Scientist: The site on Cas2, a CRISPR-associated endoribonuclease from Brachyspira, is a largely helical surface where lysines and an arginine lie among aromatic and aliphatic side chains. How does an antibody Fv handle that mixture of charge and grease?

The target sequence is: MPFRLEDKYLILLIFFDLPTKTKYEKRIATKFRNHLLKDGFFMIQFSVYARISKNYALLEKHINRINKYLPNNGSVKTLIINKEQYNSMKELINTEEYNFEKCYRNSNQILYL

The starting Fv is: VH: EVQLQESGAELMKPGASVKISCKATGYTGIYAYYEWIKQRPGHSLEWIGEIDLGDGETYYNEKVKGKVTFTADASSNTAYMQLSSLTSEDSAVYYCARRDSIDVYWGQGTTLTVSS VL: DIELTQSPATLSVTPGDSVSLSCRASQSVDDFLHWYQQKSHESPRLLIKYANTLESGIPSRFSGSGSGTDFTLSINSVETEDFGVYFCQQTYSDTDTFGGGTKLDIK

Folding the sequences together gives this model.
């Protein structure tokens, strides 16, 4: 059964650029990505993750959780968008092996944005 | 400032097992590795391995395979190293060190003496 | 494992002398080489990280140079507090290794 998001739903985007020169930096970057996945984010593409939220109050809760597992080096940015803005995203190139959003939809959770 | 406190000196008999602790105080963050380093008298430093306190992921020097086991208790900020089947070759000072992408902090060392 | 070979094993000097300590890696470690000082009955003390970066609180008479396989620790005008053993460490591979050490003795 497809789940349909109403227009009032919000998407929390997270963008990051973490250092990966040293073995410790590579491990930390991987662990940060794993924290995002466990926190209910899904990958759109490398270093860009998204989470669906019903309202702004829940967004604050999600942001507070992210702050508890932020790396101590690099750049992490967030952006809140609505469903229309998310669905307006253009895929200028996307070969099948790089379609991470499709892989997420076929997992344990089915989402139609 | 991060400080590491290791457990006290140990005098052990051959064949026994010992568990050395390393407790961190001060702000440590969640992205850190606790390393263990052995130094026999008159010898250089030998890296034994490391453990991520947050998720328990471990890396062992292959030369110590079967000799050491790392564990951690994140709630107390404490890492542990267990040495089994002790021999005189295990007599050394054992250091723990906490490393992240920027800094490293060393414990004071734990002297282990194994004698019959 | 990446082997680190330090030379000389022992270096005897008078305070005020300038010295250079060598560390050679068996394969490239890029700049992932660090220098430590260890005094008797003490924990190692980090001096230089990433080949040439001076650790906070370390006197400017210490400096590091090199990359790849050949590295040097330099001490300009040795002071009495500088005597001890110096180790290099590489963190390039998943298995860290240390050099055998160079003992800096008073002549």
């Amino acid at each position: 059964m497809p789940f349909r998001l109403e227009d009032k739903y919000l998407i929390l985007l997270i963008f990051f650029d973490l250092p990966t020169k040293t073995k410790y930096e590579k491990r930390i970057a991987t662990k940060f990505r794993n924290h995002l996945l466990k926190d209910g984010f899904f990958m759109i593409q490398f270093s860009v993750y998204a989470r669906i939220s019903k309202n702004y109050a829940l967004l604050e809760k999600h942001i507070n959780r992210i702050n508890k597992y932020l790396p101590n080096n690099g750049s992490v940015k967030t952006l809140i968008i609505n469903k229309e803005q998310y669905n307006s995203m253009k895929e200028l190139i996307n070969t099948e092996e790089y379609n991470f959003e499709k892989c997420y939809r076929n997992s344990n959770q089915i989402l139609y944005l | 400032e991060v400080q590491l406190q290791e457990s006290g000196a140990e005098l052990m008999k051959p064949g026994a097992s010992v568990k050395i602790s390393c407790k961190a105080t001060g702000y440590t963050g969640i992205y850190a590795y606790y390393e263990w380093i052995k130094q026999r008298p008159g010898h250089s430093l030998e890296w034994i391995g490391e453990i991520d306190l947050g998720d328990g992921e471990t890396y062992y020097n292959e030369k110590v395979k079967g000799k050491v086991t790392f564990t951690a208790d994140a709630s107390s900020n404490t890492a542990y190293m267990q040495l089994s089947s002790l021999t005189s070759e295990d007599s050394a000072v054992y250091y723990c060190a906490r490393r992240d992408s920027i800094d490293v902090y060393w414990g004071q060392g734990t002297t282990l003496t194994v004698s019959s | 494992d990446i082997e680190l070979t330090q030379s000389p094993a022992t270096l005897s000097v008078t305070p005020g002398d300038s010295v250079s300590l060598s560390c050679r890696a068996s394969q490239s470690v890029d700049d992932f080489l660090h220098w430590y000082q260890q005094k008797s009955h003490e924990s190692p003390r980090l001096l230089i990280k990433y080949a040439n970066t001076l650790e906070s609180g370390i006197p400017s008479r210490f400096s590091g140079s090199g990359s790849g396989t050949d590295f040097t620790l330099s001490i300009n005008s040795v002071e009495t507090e500088d005597f001890g053993v110096y180790f290099c460490q590489q963190t390039y591979s998943d298995t860290d290794t240390f050099g055998g050490g160079t003992k800096l003795d008073i002549k």

Colleague: Every structure and binding outcome here is a prediction, with no measurement behind it. Numbering runs sequentially along each chain. Binder residues carry HC or LC, for heavy or light chain, and the rest are the target's.

Scientist: The starting design has no reliable pose, so the contacts of HC Y59 in CDR-H2 are unknown. Would HC Y59->K hurt the grip?

Colleague: No, it is predicted to improve it, and this becomes the current lead. The lysine rests against R27, putting like charges together, so the contacts don't explain the gain.

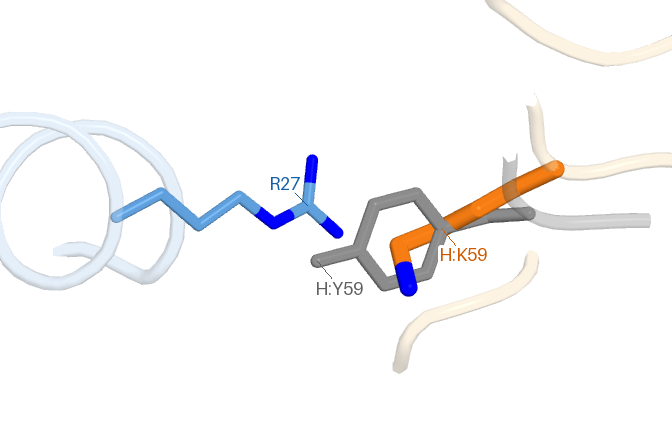
HC Y59->K beside R27, with the old side chain gray, the new one orange and the target blue. The close-ups each come from a single predicted structure, whose polar contacts are dashed; some don't hold up in repeat predictions, and the text doesn't count them.

Scientist: HC D100 in CDR-H3 hydrogen-bonds to N72. What does HC D100->Y do to affinity?

Colleague: It reduces predicted affinity, so the aspartate stays. No dependable pose emerges; perhaps the ring is too bulky here.

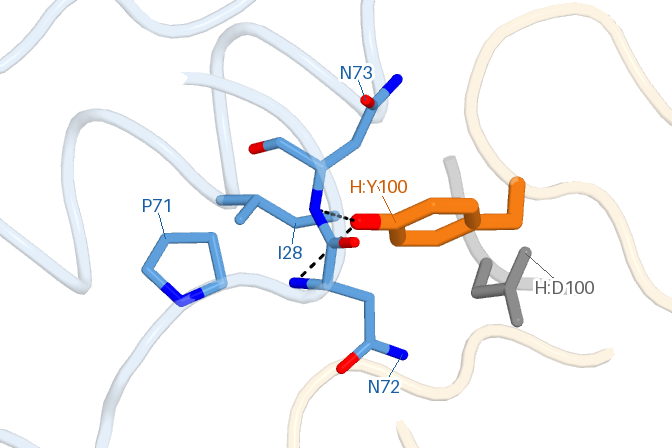
HC D100->Y with target I28, P71, N72 and N73.

Scientist: HC E50 in CDR-H2 forms a salt bridge with R27. Is HC E50->F a gain, loss or wash?

Colleague: A predicted loss. The variant cannot be placed with confidence, plausibly because phenylalanine offers the arginine no countercharge.

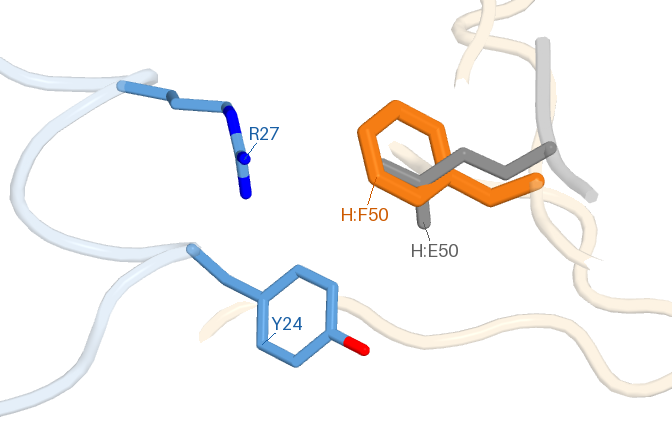
HC E50->F with target Y24 and R27.

Scientist: LC F32 in CDR-L1 lies against K21 and T22. Does LC F32->E loosen the hold?

Colleague: No, the modelled hold becomes firmer, and the swap is kept. Glutamate still touches T22 and adds a hydrogen bond to the K23 backbone, which probably helps, as may an acid among lysines. Elsewhere, HC Y31 gains packing on target F32, and HC S101 on Y24 and E25, while hydrogen bonds from HC R99 to Y24 and HC S101 to N72 disappear.

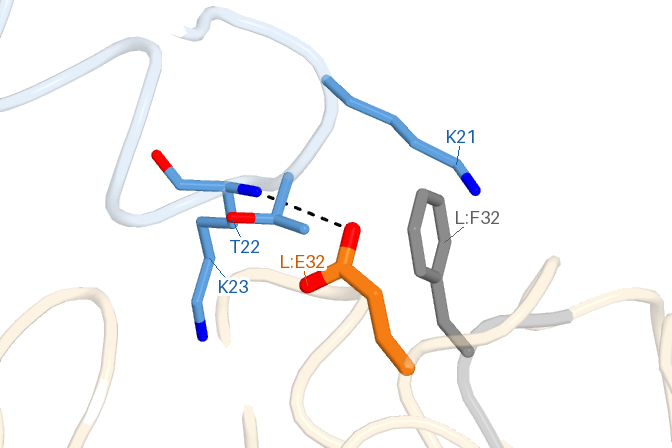
LC F32->E with target K21, T22 and K23.

Scientist: HC D52 in CDR-H2 pairs with K31. Does HC D52->E bind more tightly than the current lead?

Colleague: No, predicted binding is weaker. Glutamate keeps the salt bridge and packs against K31, but HC S101 leaves Y24. The extra methylene may shift the fit.

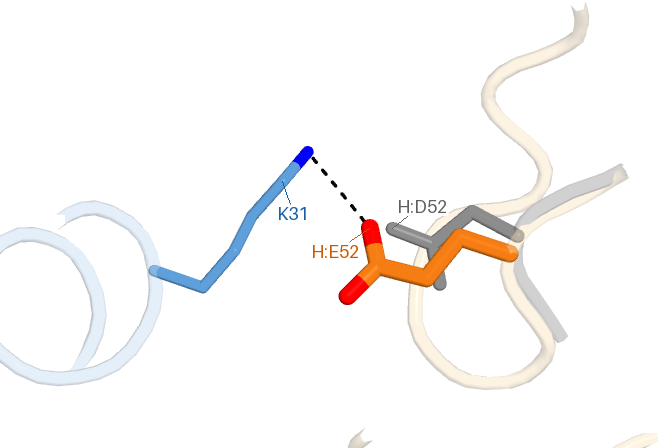
HC D52->E with target K31.

Scientist: HC K59 sits against R27, and HC D100 still bonds to N72. Would HC K59->Y + HC D100->S hurt the grip?

Colleague: No, the computed grip improves, and both enter the current lead. The restored tyrosine lies on R27 without charge repulsion, while serine only grazes Y24 and N72. HC Y33 gains packing and a hydrogen bond with K31, and HC E50 settles against Y24. Relief of repulsion may contribute, but neither swap can be credited alone.

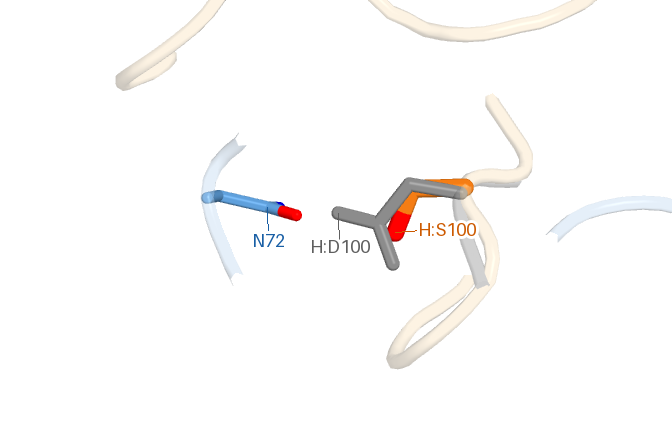
HC D100->S with target N72.

Scientist: LC E32 touches T22 and bonds to the K23 backbone. What does LC E32->T do to affinity?

Colleague: It sharply reduces predicted affinity. Threonine keeps T22 but misses the backbone, probably for want of reach and charge. HC Y33 loses its bond to K31, and HC S101 its packing on Y24 and E25. New links, a salt bridge from HC E50 to K23 and a hydrogen bond from HC Y59 to R27, don't compensate.

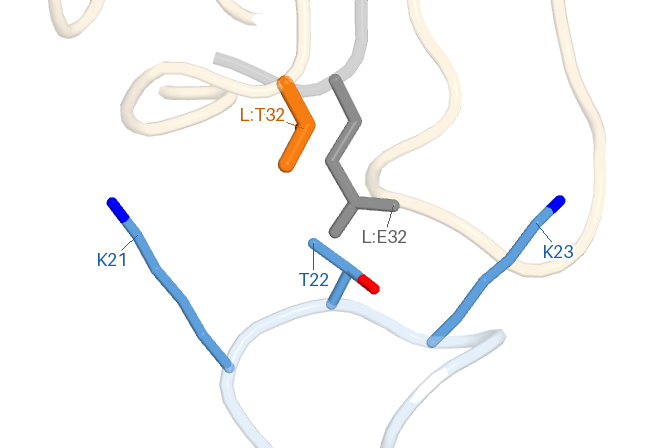
LC E32->T with target K21, T22 and K23.

Scientist: HC E57 in CDR-H2 also forms a salt bridge with K31. HC E57->L: gain, loss or wash?

Colleague: A large predicted loss, with no trustworthy pose. Leucine cannot pair with lysine, which suggests the acid matters here.

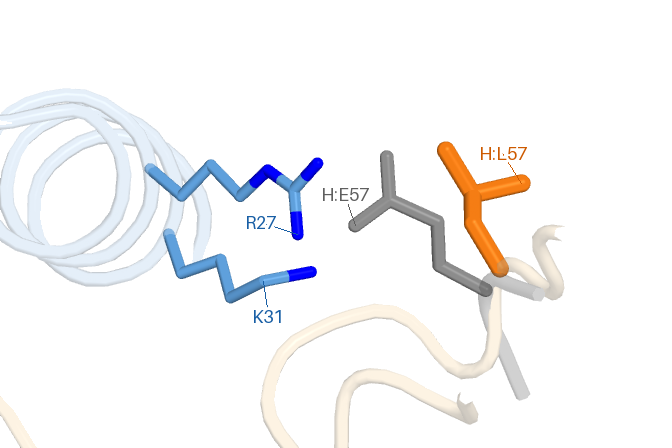
HC E57->L laid onto the earlier design's pose, with target R27 and K31.

Scientist: HC Y33 in CDR-H1 contacts Y24, R27 and K31, hydrogen-bonding to the last, and LC E32 holds T22 and the K23 backbone. Does HC Y33->M + LC E32->D reduce the hold?

Colleague: Yes, the modelled hold is reduced. Methionine retains only Y24, and the shorter acid just brushes T22. HC E50 and HC S101 also lose their Y24 contacts. Either swap could be responsible.

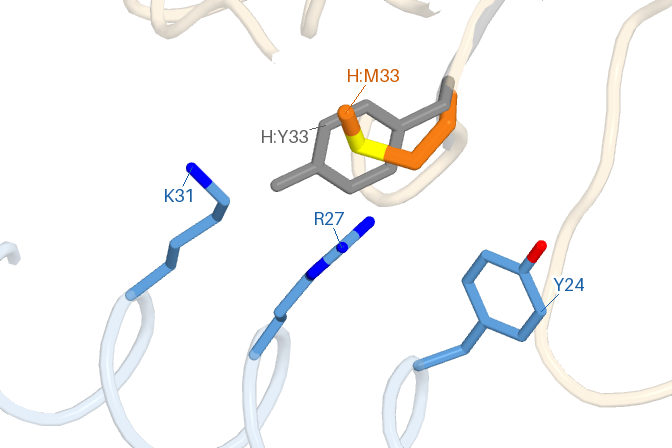
HC Y33->M with target Y24, R27 and K31.

Scientist: HC G54 in CDR-H2 has no consistent target contact. Does HC G54->V bind more tightly than the current lead?

Colleague: Yes, it is predicted to, and valine is carried forward. It only skims H35, and HC D52 loses packing on K31 while keeping its salt bridge. That hardly explains the gain, though replacing glycine might steady the loop.

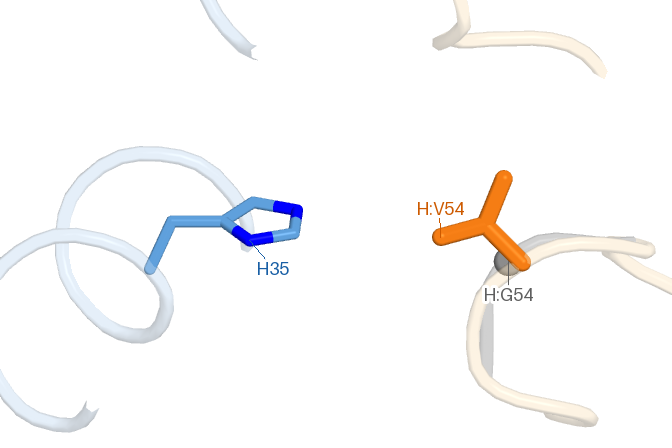
HC G54->V with target H35.

Scientist: HC E50 pairs with R27 and both touches and hydrogen-bonds to Y24; LC Y50 in CDR-L2 rests on T22. Would HC E50->R + LC Y50->T hurt the grip?

Colleague: Yes, it would greatly weaken predicted binding, leaving no reliable pose. Arginine facing R27 is a likely culprit, but losing the light-chain ring may also count.

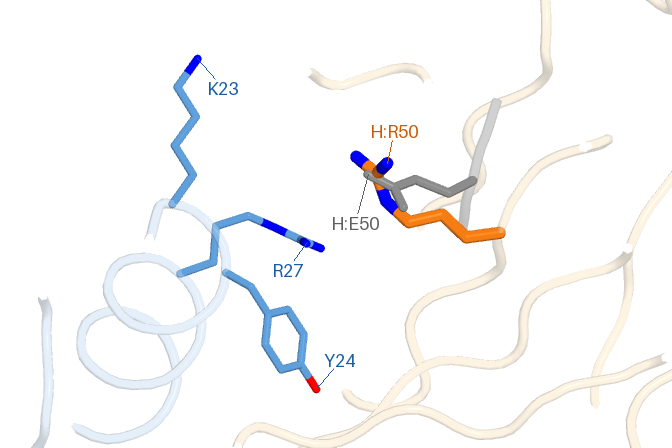
HC E50->R with target K23, Y24 and R27.

Scientist: What does HC D52->K do to affinity, given that aspartate's salt bridge to K31?

Colleague: It lowers computed affinity steeply, and the pose becomes uncertain. Reversing the charge presumably turns attraction into repulsion.

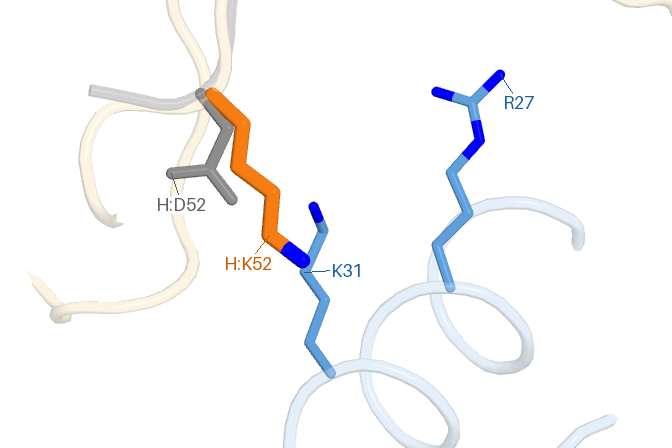
HC D52->K laid onto the earlier design's pose, with target R27 and K31.

Scientist: LC D94 in CDR-L3 forms a salt bridge with R27. Is LC D94->E a gain, loss or wash?

Colleague: A predicted wash, so the current lead stands. Glutamate only grazes K23 and R27, while HC E35 gains a hydrogen bond to Y24. That bond or the retained charge may offset the missing bridge.

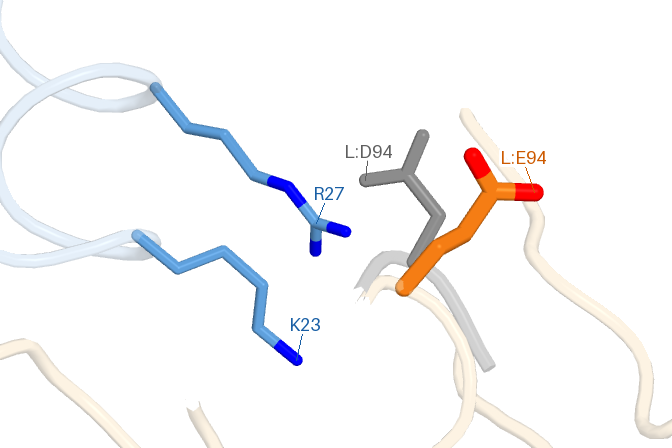
LC D94->E with target K23 and R27.

Scientist: LC Y50 rests on T22, and LC Y92 in CDR-L3 scarcely reaches K23. Does LC Y50->W + LC Y92->R loosen the hold?

Colleague: Yes, the expected hold is weaker. Tryptophan keeps T22, but arginine lands near K26. HC I30 loses H35, while HC E35 gains a bond to Y24. Repulsion from K26 is plausible, though the swaps aren't separated.

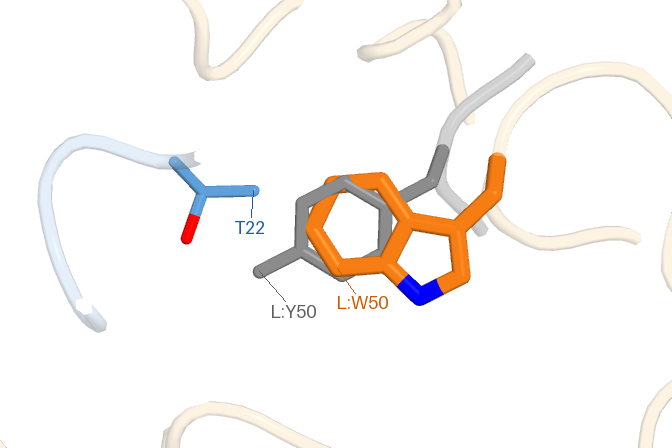
LC Y50->W with target T22.

Scientist: HC D55 in CDR-H2 is another salt-bridge partner of K31. Does HC D55->R bind more tightly than the current lead?

Colleague: No, predicted binding is far weaker, without a convincing pose. A positive charge probably disrupts the acidic cluster around K31.

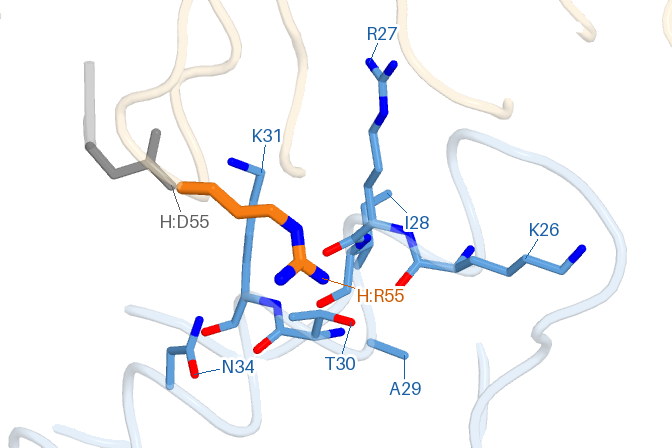
HC D55->R laid onto the earlier design's pose, with target residues including R27, K31 and N34.

Scientist: LC D94 still pairs with R27. Would LC D94->Y hurt the grip?

Colleague: Yes, it would weaken modelled binding. Tyrosine makes only glancing contact with K23. Since glutamate gives up the bridge at no evident cost, lost charge or added bulk seems the likelier cause.

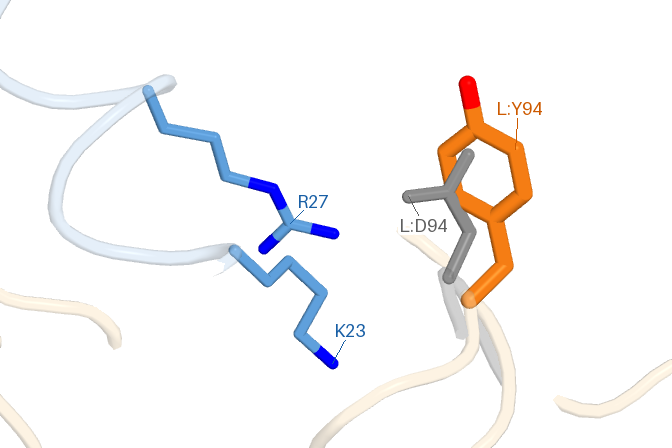
LC D94->Y with target K23 and R27.

Scientist: HC Y31 in CDR-H1 nestles among I28, K31, F32, H35, Y69, L70 and P71, hydrogen-bonding to the Y69 backbone, while HC S100 brushes Y24. What does HC Y31->F + HC S100->E do to affinity?

Colleague: It greatly reduces predicted affinity. Phenylalanine, lacking the hydroxyl, loses the backbone bond along with K31 and H35, and glutamate hardly meets N72. HC I30 also leaves H35, and HC Y33 leaves K31. The hydroxyl may anchor the loop, but a larger residue at HC 100 could hurt too, as tyrosine does.

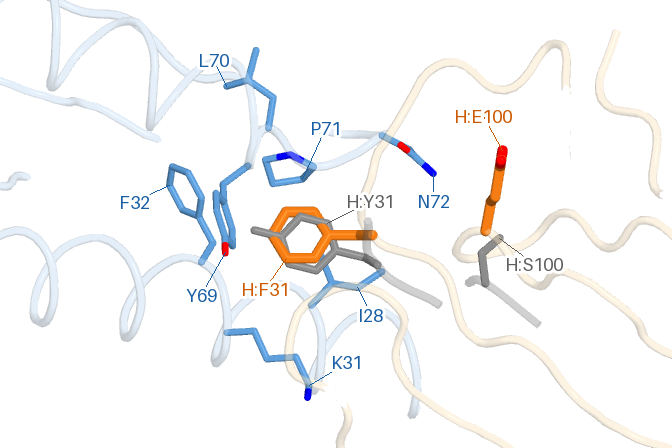
HC Y31->F + HC S100->E with target I28, K31, F32, Y69, L70, P71 and N72.

Scientist: Which design comes out best overall?

Colleague: The one carrying HC G54->V + HC D100->S + LC F32->E, with HC Y59 restored. Its predicted binding is far better than the start's, and its interface is modelled with moderate confidence.

Its sequence is: VH: EVQLQESGAELMKPGASVKISCKATGYTGIYAYYEWIKQRPGHSLEWIGEIDLVDGETYYNEKVKGKVTFTADASSNTAYMQLSSLTSEDSAVYYCARRSSIDVYWGQGTTLTVSS VL: DIELTQSPATLSVTPGDSVSLSCRASQSVDDELHWYQQKSHESPRLLIKYANTLESGIPSRFSGSGSGTDFTLSINSVETEDFGVYFCQQTYSDTDTFGGGTKLDIK

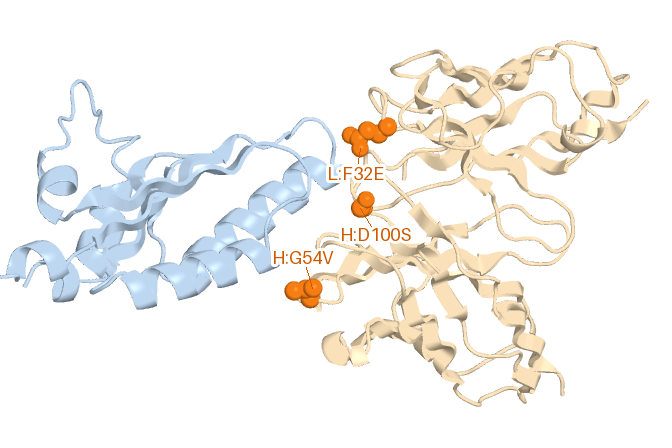
The final complex, with the target pale blue, the binder pale orange and side chains that differ from the start as orange spheres.

Scientist: So what does this target want from a binder?

Colleague: The predictions favor acids facing its basic residues: HC D52, HC D55 and HC E57 around K31, and HC E50 and LC D94 at R27. LC D31 and LC D96 pair with K21 and K23, though no variant tests them. Length appears to matter too, with aspartate preferred at HC 52, glutamate reaching the K23 backbone from LC 32, and either acid acceptable at LC 94.

They also favor keeping the tyrosines that combine packing with hydrogen bonds, HC Y31 in the hydrophobic patch and HC Y33 across Y24, R27 and K31, although that evidence comes from paired swaps. Valine beats glycine at HC 54, and serine at HC 100 does well together with HC Y59. They argue against bulk at HC 100, against replacing the interface acids with uncharged side chains, and strongly against positive charges in the cluster around K31.